User: The target is the UPF0102 protein DDW79_02590 from Chloroflexota, and the binder is a 78-residue minibinder.

Target: MGTKKQELGRWGEQVASDYLSQKGYEIIGRNIQTPHGEIDILASLEQTLIFIEVKTRTNTLYGDPENSITSRKLIHMEESAGYYIQNTEYTGTWQCDVIAILKLATKPHEIVHFENVIS

Starting binder: EPEIYTLTLDNGTTITFDIDNFEDAIYLAIRFFWLLFGDPNDPDGDPDDRPDNRRLFRDFKRALDRLYKRYKEERRRQ

Predicted complex (target, then binder):
Amino acid sequence: MGTKKQELGRWGEQVASDYLSQKGYEIIGRNIQTPHGEIDILASLEQTLIFIEVKTRTNTLYGDPENSITSRKLIHMEESAGYYIQNTEYTGTWQCDVIAILKLATKPHEIVHFENVIS
Amino acid sequence: EPEIYTLTLDNGTTITFDIDNFEDAIYLAIRFFWLLFGDPNDPDGDPDDRPDNRRLFRDFKRALDRLYKRYKEERRRQ
């Protein structure tokens, strides 16, 4: 069995995948490894390749220890996408997204989708 | 039926809320905005890794305030 954090992450990725599919995205792959990190979900919509990071929380409180270097997240996403694009010789349009999910114990979960977070 | 709310920021980022509880989503969006773009008030932030987030955050907050007012108007009529 995985840790509670790993289980939450797996749940969040499935929720995000279902959300994207319901919106008409085609899921190309999940958990794609690169030298710069993991691409959680790779999808396409209207001929655009979309690199998706999924972040799942059970609360909105500050002070999460994993936030010590917050601005570097976008750099890792861009580097992972760049590696994939170069390695597959893709020349079309692409963007990086984040799907944020709040898992609530007594209410439906909430989803916020940040599209095109790297300009 | 869930309601969908969309914002577009000056940098081209689009934020979509597909939710029943707008207040929880606002806190989630603010938290993740800071994770993605850096907290402009964080003294430990790396200035080399982020653009000027003060203008982007003001744009984001203005758009959220406008959206929240619309949400409250819709609920008041019920």
């Amino acid at each position: 069995m995985g840790t509670k954090k790993q289980e939450l992450g797996r749940w969040g990725e499935q929720v995000a995948s279902d959300y994207l599919s319901q919106k008409g995205y085609e899921i190309i792959g999940r958990n794609i490894q690169t030298p710069h990190g993991e691409i959680d979900i790779l999808a396409s919509l209207e001929q655009t390749l979309i690199f998706i990071e999924v972040k799942t929380r059970t609360n909105t409180l500050y002070g999460d220890p994993e936030n010590s270097i917050t601005s570097r997240k976008l750099i890792h996403m861009e580097e992972s996408a760049g590696y994939y694009i170069q390695n597959t010789e893709y020349t079309g349009t692409w963007q990086c997204d984040v799907i944020a999910i709040l898992k609530l114990a007594t209410k439906p979960h909430e989803i916020v989708h940040f599209e095109n977070v790297i300009s | 039926e869930p309601e969908i709310y969309t914002l577009t920021l000056d940098n081209g980022t689009t934020i979509t809320f597909d939710i029943d509880n707008f207040e929880d989503a606002i806190y989630l969006a603010i938290r993740f905005f800071w994770l993605l773009f850096g907290d402009p008030n964080d003294p430990d932030g790396d200035p080399d890794d982020r653009p000027d987030n003060r203008r982007l955050f003001r744009d984001f907050k203005r758009a959220l305030d406008r959206l929240y007012k619309r949400y409250k108007e819709e609920r008041r009529r019920q």

Where do they meet?

Advisor: The binder's second strand pairs with the target strand around I111 to E115, while its first helix covers target A100, V112, F114 and nearby loops. All structures and binding outcomes here are computed predictions, not measurements.

User: Binder Y27, in that helix, rests against target T60. Is Y27→A a help, a hindrance, or neither?

Advisor: A predicted help, so this candidate becomes the running best. Alanine still touches T60, which binder L28 now reaches too. The bulky ring seems unnecessary, and removing it may let the helix settle better.

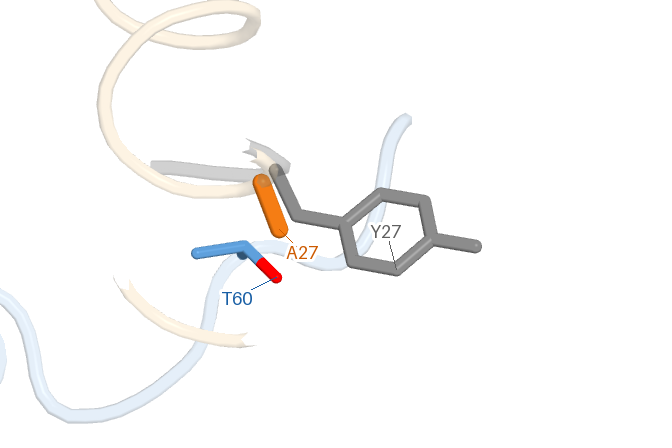
Y27→A beside target T60, with the old side chain gray, the new one orange and target residues blue. These views use one predicted model apiece and draw its polar contacts as dashes; the text counts only contacts that most of the models share.

User: Further along the helix, L35 contacts target I69 and T70. Does L35→E improve binding?

Advisor: No, it's predicted to be roughly neutral, so leucine stays. Glutamate forms a salt bridge with target R57 and meets Y62, but binder R31 leaves Y62 and approaches the like-charged R57. These effects may cancel.

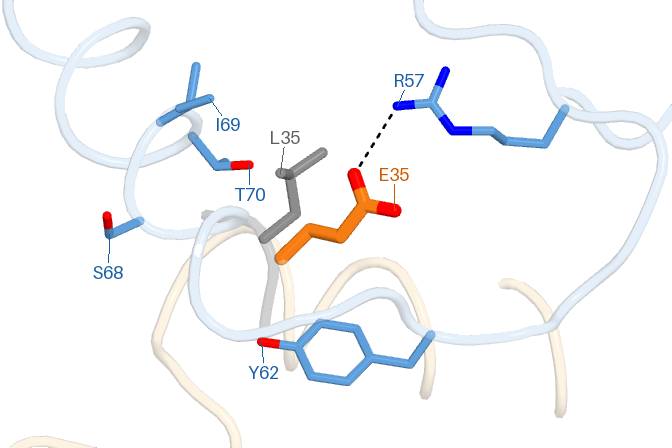
L35→E with target R57, Y62, I69 and T70.

User: Binder loop residue N11 hydrogen-bonds through its backbone to target S119. In the helix, R31 contacts target Y62 and N67, and F32 lies against target K55, R57, A100 and F114. What's the verdict on N11→R, R31→K and F32→Y together?

Advisor: Unfavorable: far weaker predicted binding, so none is kept. The binder has no reliable placement from which to read contacts. Burying tyrosine's hydroxyl could be costly, but no single change can be blamed.

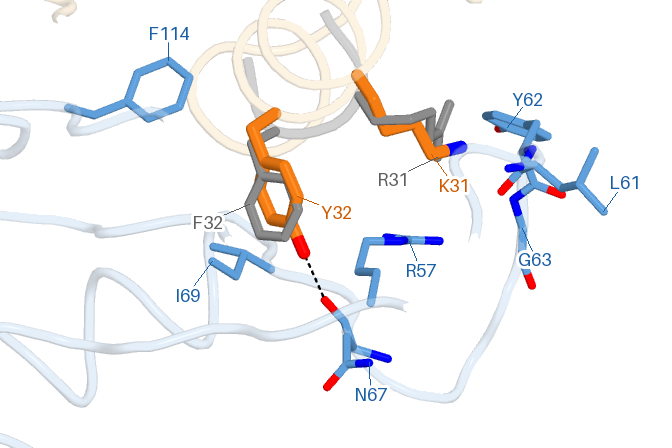
F32→Y and R31→K with target R57, Y62, N67 and F114.

User: Binder R31 leans on target Y62 and hydrogen-bonds to the backbone of N67. Does R31→A weaken or strengthen binding?

Advisor: Neither; predicted binding is steady, and arginine stays. Alanine only grazes target T60, which suggests that the arginine's contacts add little overall.

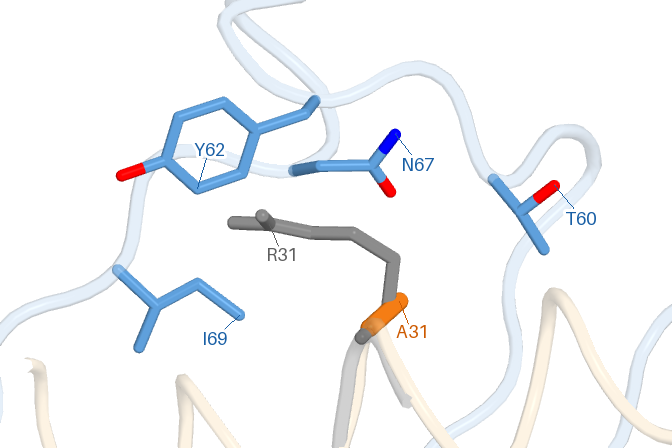
R31→A with target T60, Y62 and N67.

User: Back to binder L35, against target I69 and T70. True or false: the L35→I candidate binds less tightly than the running best.

Advisor: False; modelled binding is roughly equal, and leucine remains. Isoleucine merely brushes target N67 and I69, so close packing here appears dispensable.

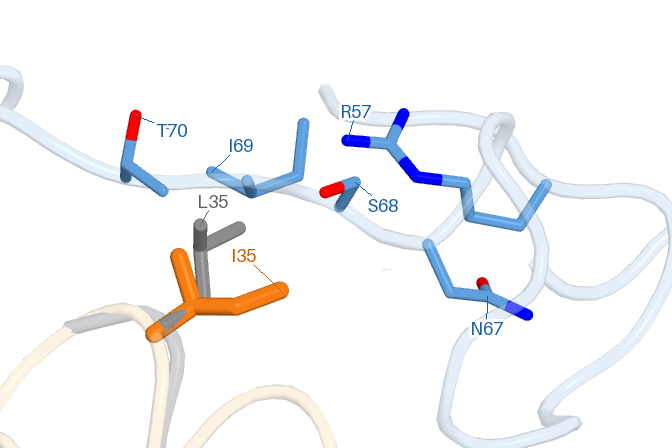
L35→I with target N67, I69 and T70.

User: F17, on the binder's pairing strand, touches target V112. I need a binder at least as good as the running best. Does F17→L clear that bar?

Advisor: Yes, and it's predicted to surpass it, so the change is carried forward. Leucine also touches V112. The smaller, more flexible side chain may fit better, though the contacts don't explain the gain.

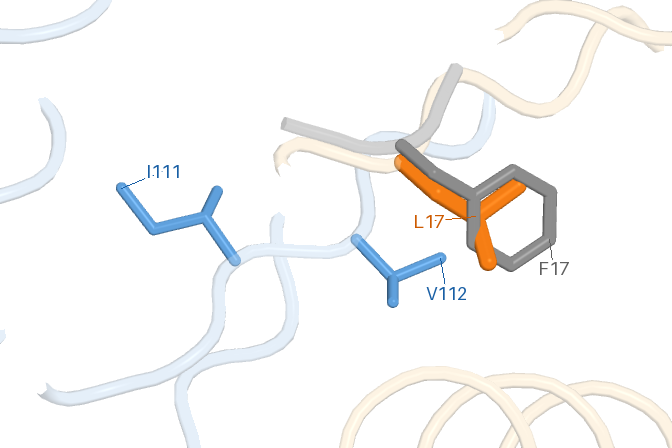
F17→L with target I111 and V112.

User: Next door, binder D18 pairs backbone to backbone with target I111. Does D18→Q help, hinder, or do neither?

Advisor: Neither, really, in the prediction, so the running best stands. Glutamine keeps the pairing and adds packing against target Y19 and I111, apparently to little benefit.

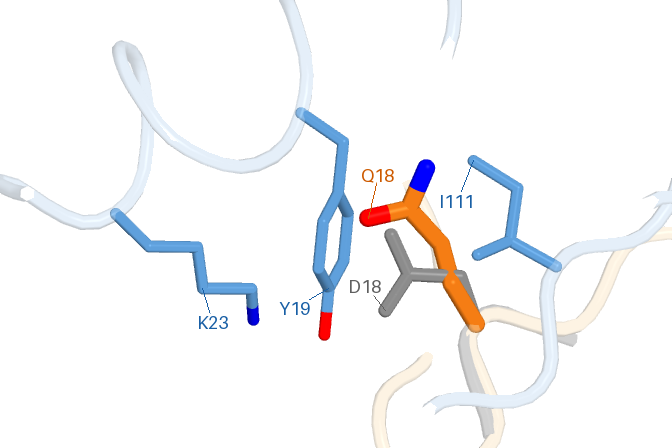
D18→Q with target Y19, K23 and I111.

User: N53 sits in a binder loop without lasting target contact. Does N53→L improve binding?

Advisor: No, it makes predicted binding worse and is dropped. Leucine doesn't engage the target either, so contacts offer no explanation. Asparagine may support the loop's shape.

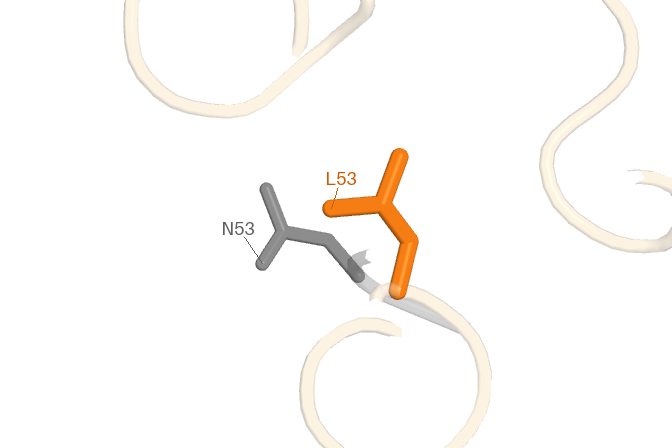
N53→L, with no target residue near enough to show.

User: Binder strand residue T14 lies against target E115 and pairs with its backbone. What's the verdict on T14→S?

Advisor: Indifferent: no real change in computed binding, so threonine stays. Serine preserves both interactions, suggesting that threonine's methyl group matters little.

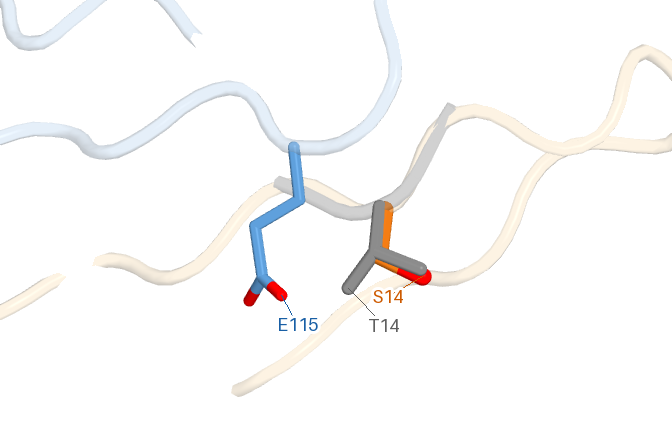
T14→S with target E115.

User: Its neighbor T13 hydrogen-bonds to the backbone of target N116. Does T13→W weaken or strengthen binding?

Advisor: It greatly weakens predicted binding and is discarded. No dependable bound arrangement emerges. Tryptophan lacks the hydroxyl, and its bulk may disrupt the strand pairing.

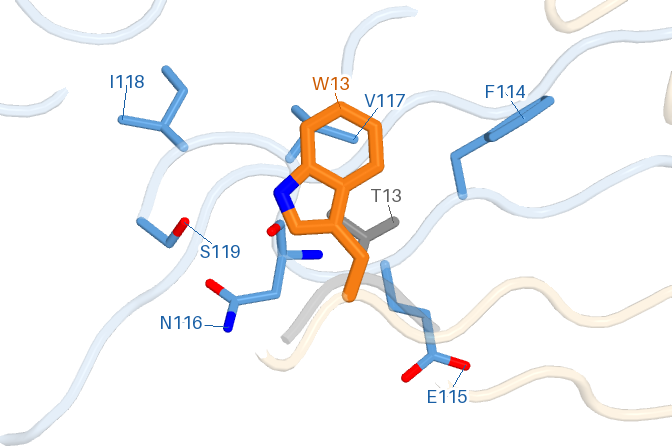
T13→W with target residues F114 through S119.

User: A29, in the binder helix, touches target V112. True or false: the A29→M candidate binds less tightly than the running best.

Advisor: True, it's expected to bind less tightly, so alanine stays. Methionine still meets V112, but may be too long for the space between helix and target.

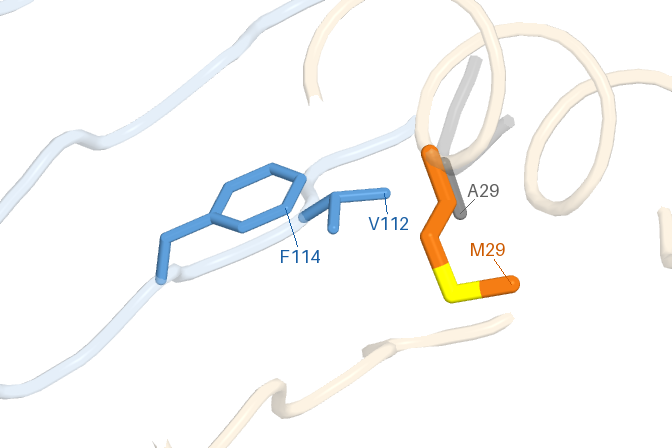
A29→M with target V112 and F114.

User: In the same helix, D24 forms a salt bridge with target K107 and touches L104 and E110. Binder L28 nestles among target T60, A100, I101, L102, E110 and V112, while binder F37 grazes target V117. Does combining D24→I, L28→F and F37→T at least match the running best?

Advisor: No, it falls far short in the prediction and is set aside. Isoleucine touches K107 without the salt bridge, phenylalanine keeps most of leucine's partners and adds target R57, and threonine loses V117. Lost charge pairing, crowding and lost hydrophobic contact could each contribute.

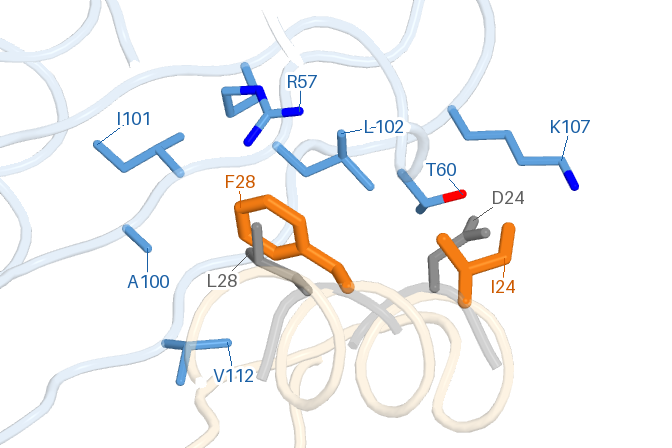
L28→F and D24→I with target R57, A100, L102, K107 and V112.

User: Binder D18 pairs with target I111. Binder loop residue D20 touches target P108 and hydrogen-bonds through its backbone to the like-charged target E110. Binder helix residue A25 skims target E110 and V112. Are D18→Q, D20→T and A25→G together a help, a hindrance, or neither?

Advisor: A predicted help, and all three enter the running best. Glutamine keeps its pairing and reaches target Y19, threonine adds a hydrogen bond to E110, and glycine skims the same residues. Binder I19 and F33 also gain contact with target E110 and F114, respectively. Relieving repulsion near E110 is a plausible reason, since D18→Q alone is neutral, but D20→T isn't tested separately.

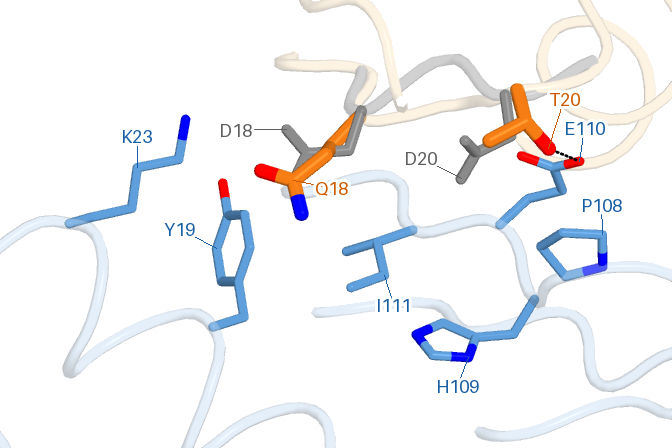
D18→Q and D20→T with target Y19, P108, E110 and I111.

User: Binder F37 now rests on target V117. Does F37→A improve binding?

Advisor: No, modelled binding gets worse, so phenylalanine stays. Alanine makes no consistent target contact, probably because it is too short to reach V117.

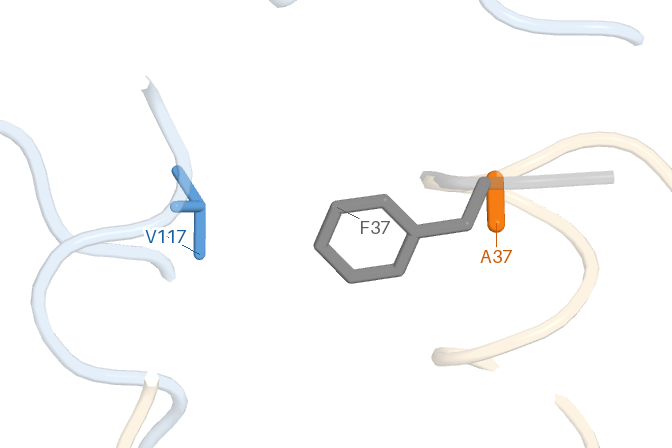
F37→A with target V117.

User: Binder strand residue I15 contacts target F114. In the helix, R31 meets target Y62 and N67, and L35 now brushes target R57, S68 and I69. What's the verdict on I15→V, R31→A and L35→E together?

Advisor: Unfavorable: weaker predicted binding, so none is adopted. Valine keeps F114, alanine grazes target T60, and glutamate meets Y62. Binder L28 loses T60, and binder F33 loses F114. R31→A and L35→E are each neutral in an earlier design, so the cost may lie in the shorter valine or in the combination.

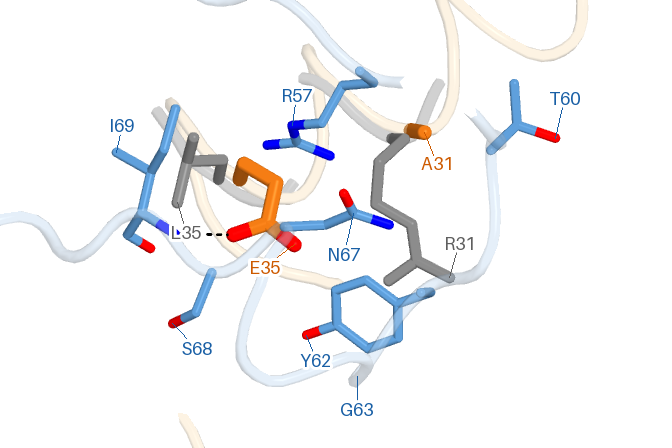
L35→E and R31→A with target R57, T60, Y62 and N67.

User: Binder I15 and I19, both on the strand, touch target F114 and E110, respectively. Binder F32 sits against target K55, R57, A100 and F114. Do I15→Q, I19→Y and F32→L together weaken or strengthen binding?

Advisor: They sharply weaken predicted binding, and the running best stands. The binder's position is too uncertain to assign contacts. A polar glutamine and the loss of a ring may undermine packing around F114, though the tyrosine could also contribute.

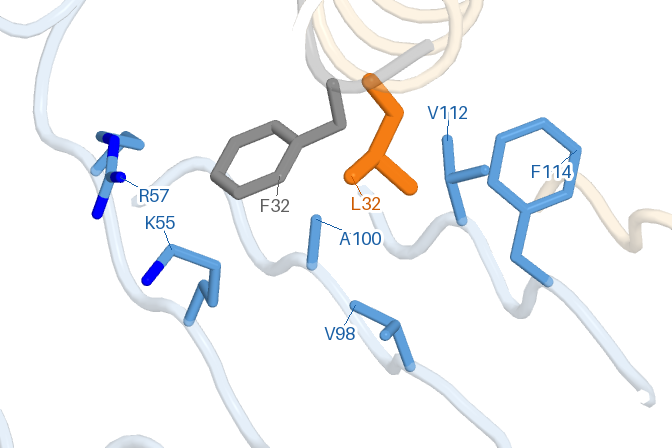
F32→L with target K55, R57, A100 and F114.

User: Which design is best overall?

Advisor: The one carrying Y27→A, F17→L, D18→Q, D20→T and A25→G. It is predicted to bind far better than the start, with a confidently modelled interface.

Final binder: EPEIYTLTLDNGTTITLQITNFEDGIALAIRFFWLLFGDPNDPDGDPDDRPDNRRLFRDFKRALDRLYKRYKEERRRQ

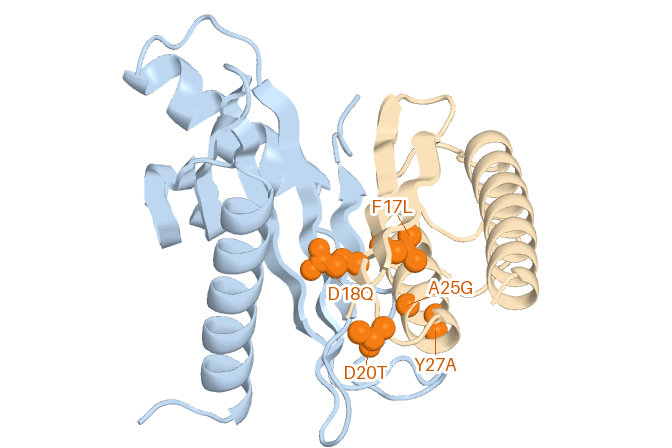
The final complex, with the target pale blue, the binder pale orange and side chains that differ from the start as orange spheres.

User: What does this target want from a binder?

Advisor: The predictions favor a strand whose backbone at binder positions 14, 16 and 18 pairs with target E115, H113 and I111, with some side-chain freedom at 14 and 18. They prefer threonine to tryptophan at 13, leucine to phenylalanine at 17, and possibly an uncharged hydrogen-bond donor at 20, beside target E110.

They also favor hydrophobic coverage of target A100, V112, F114 and V117 by binder I15, L28, F32, L36 and F37, with acidic binder D24 facing target K107. Of these, only F37 is tested alone. Small side chains suit binder positions 27 and 29, while 31 and 35 tolerate the single changes tried. The predictions argue against bulk at 13 or 29, trimming 37, leucine at loop position 53, and combined changes that disturb the hydrophobic center.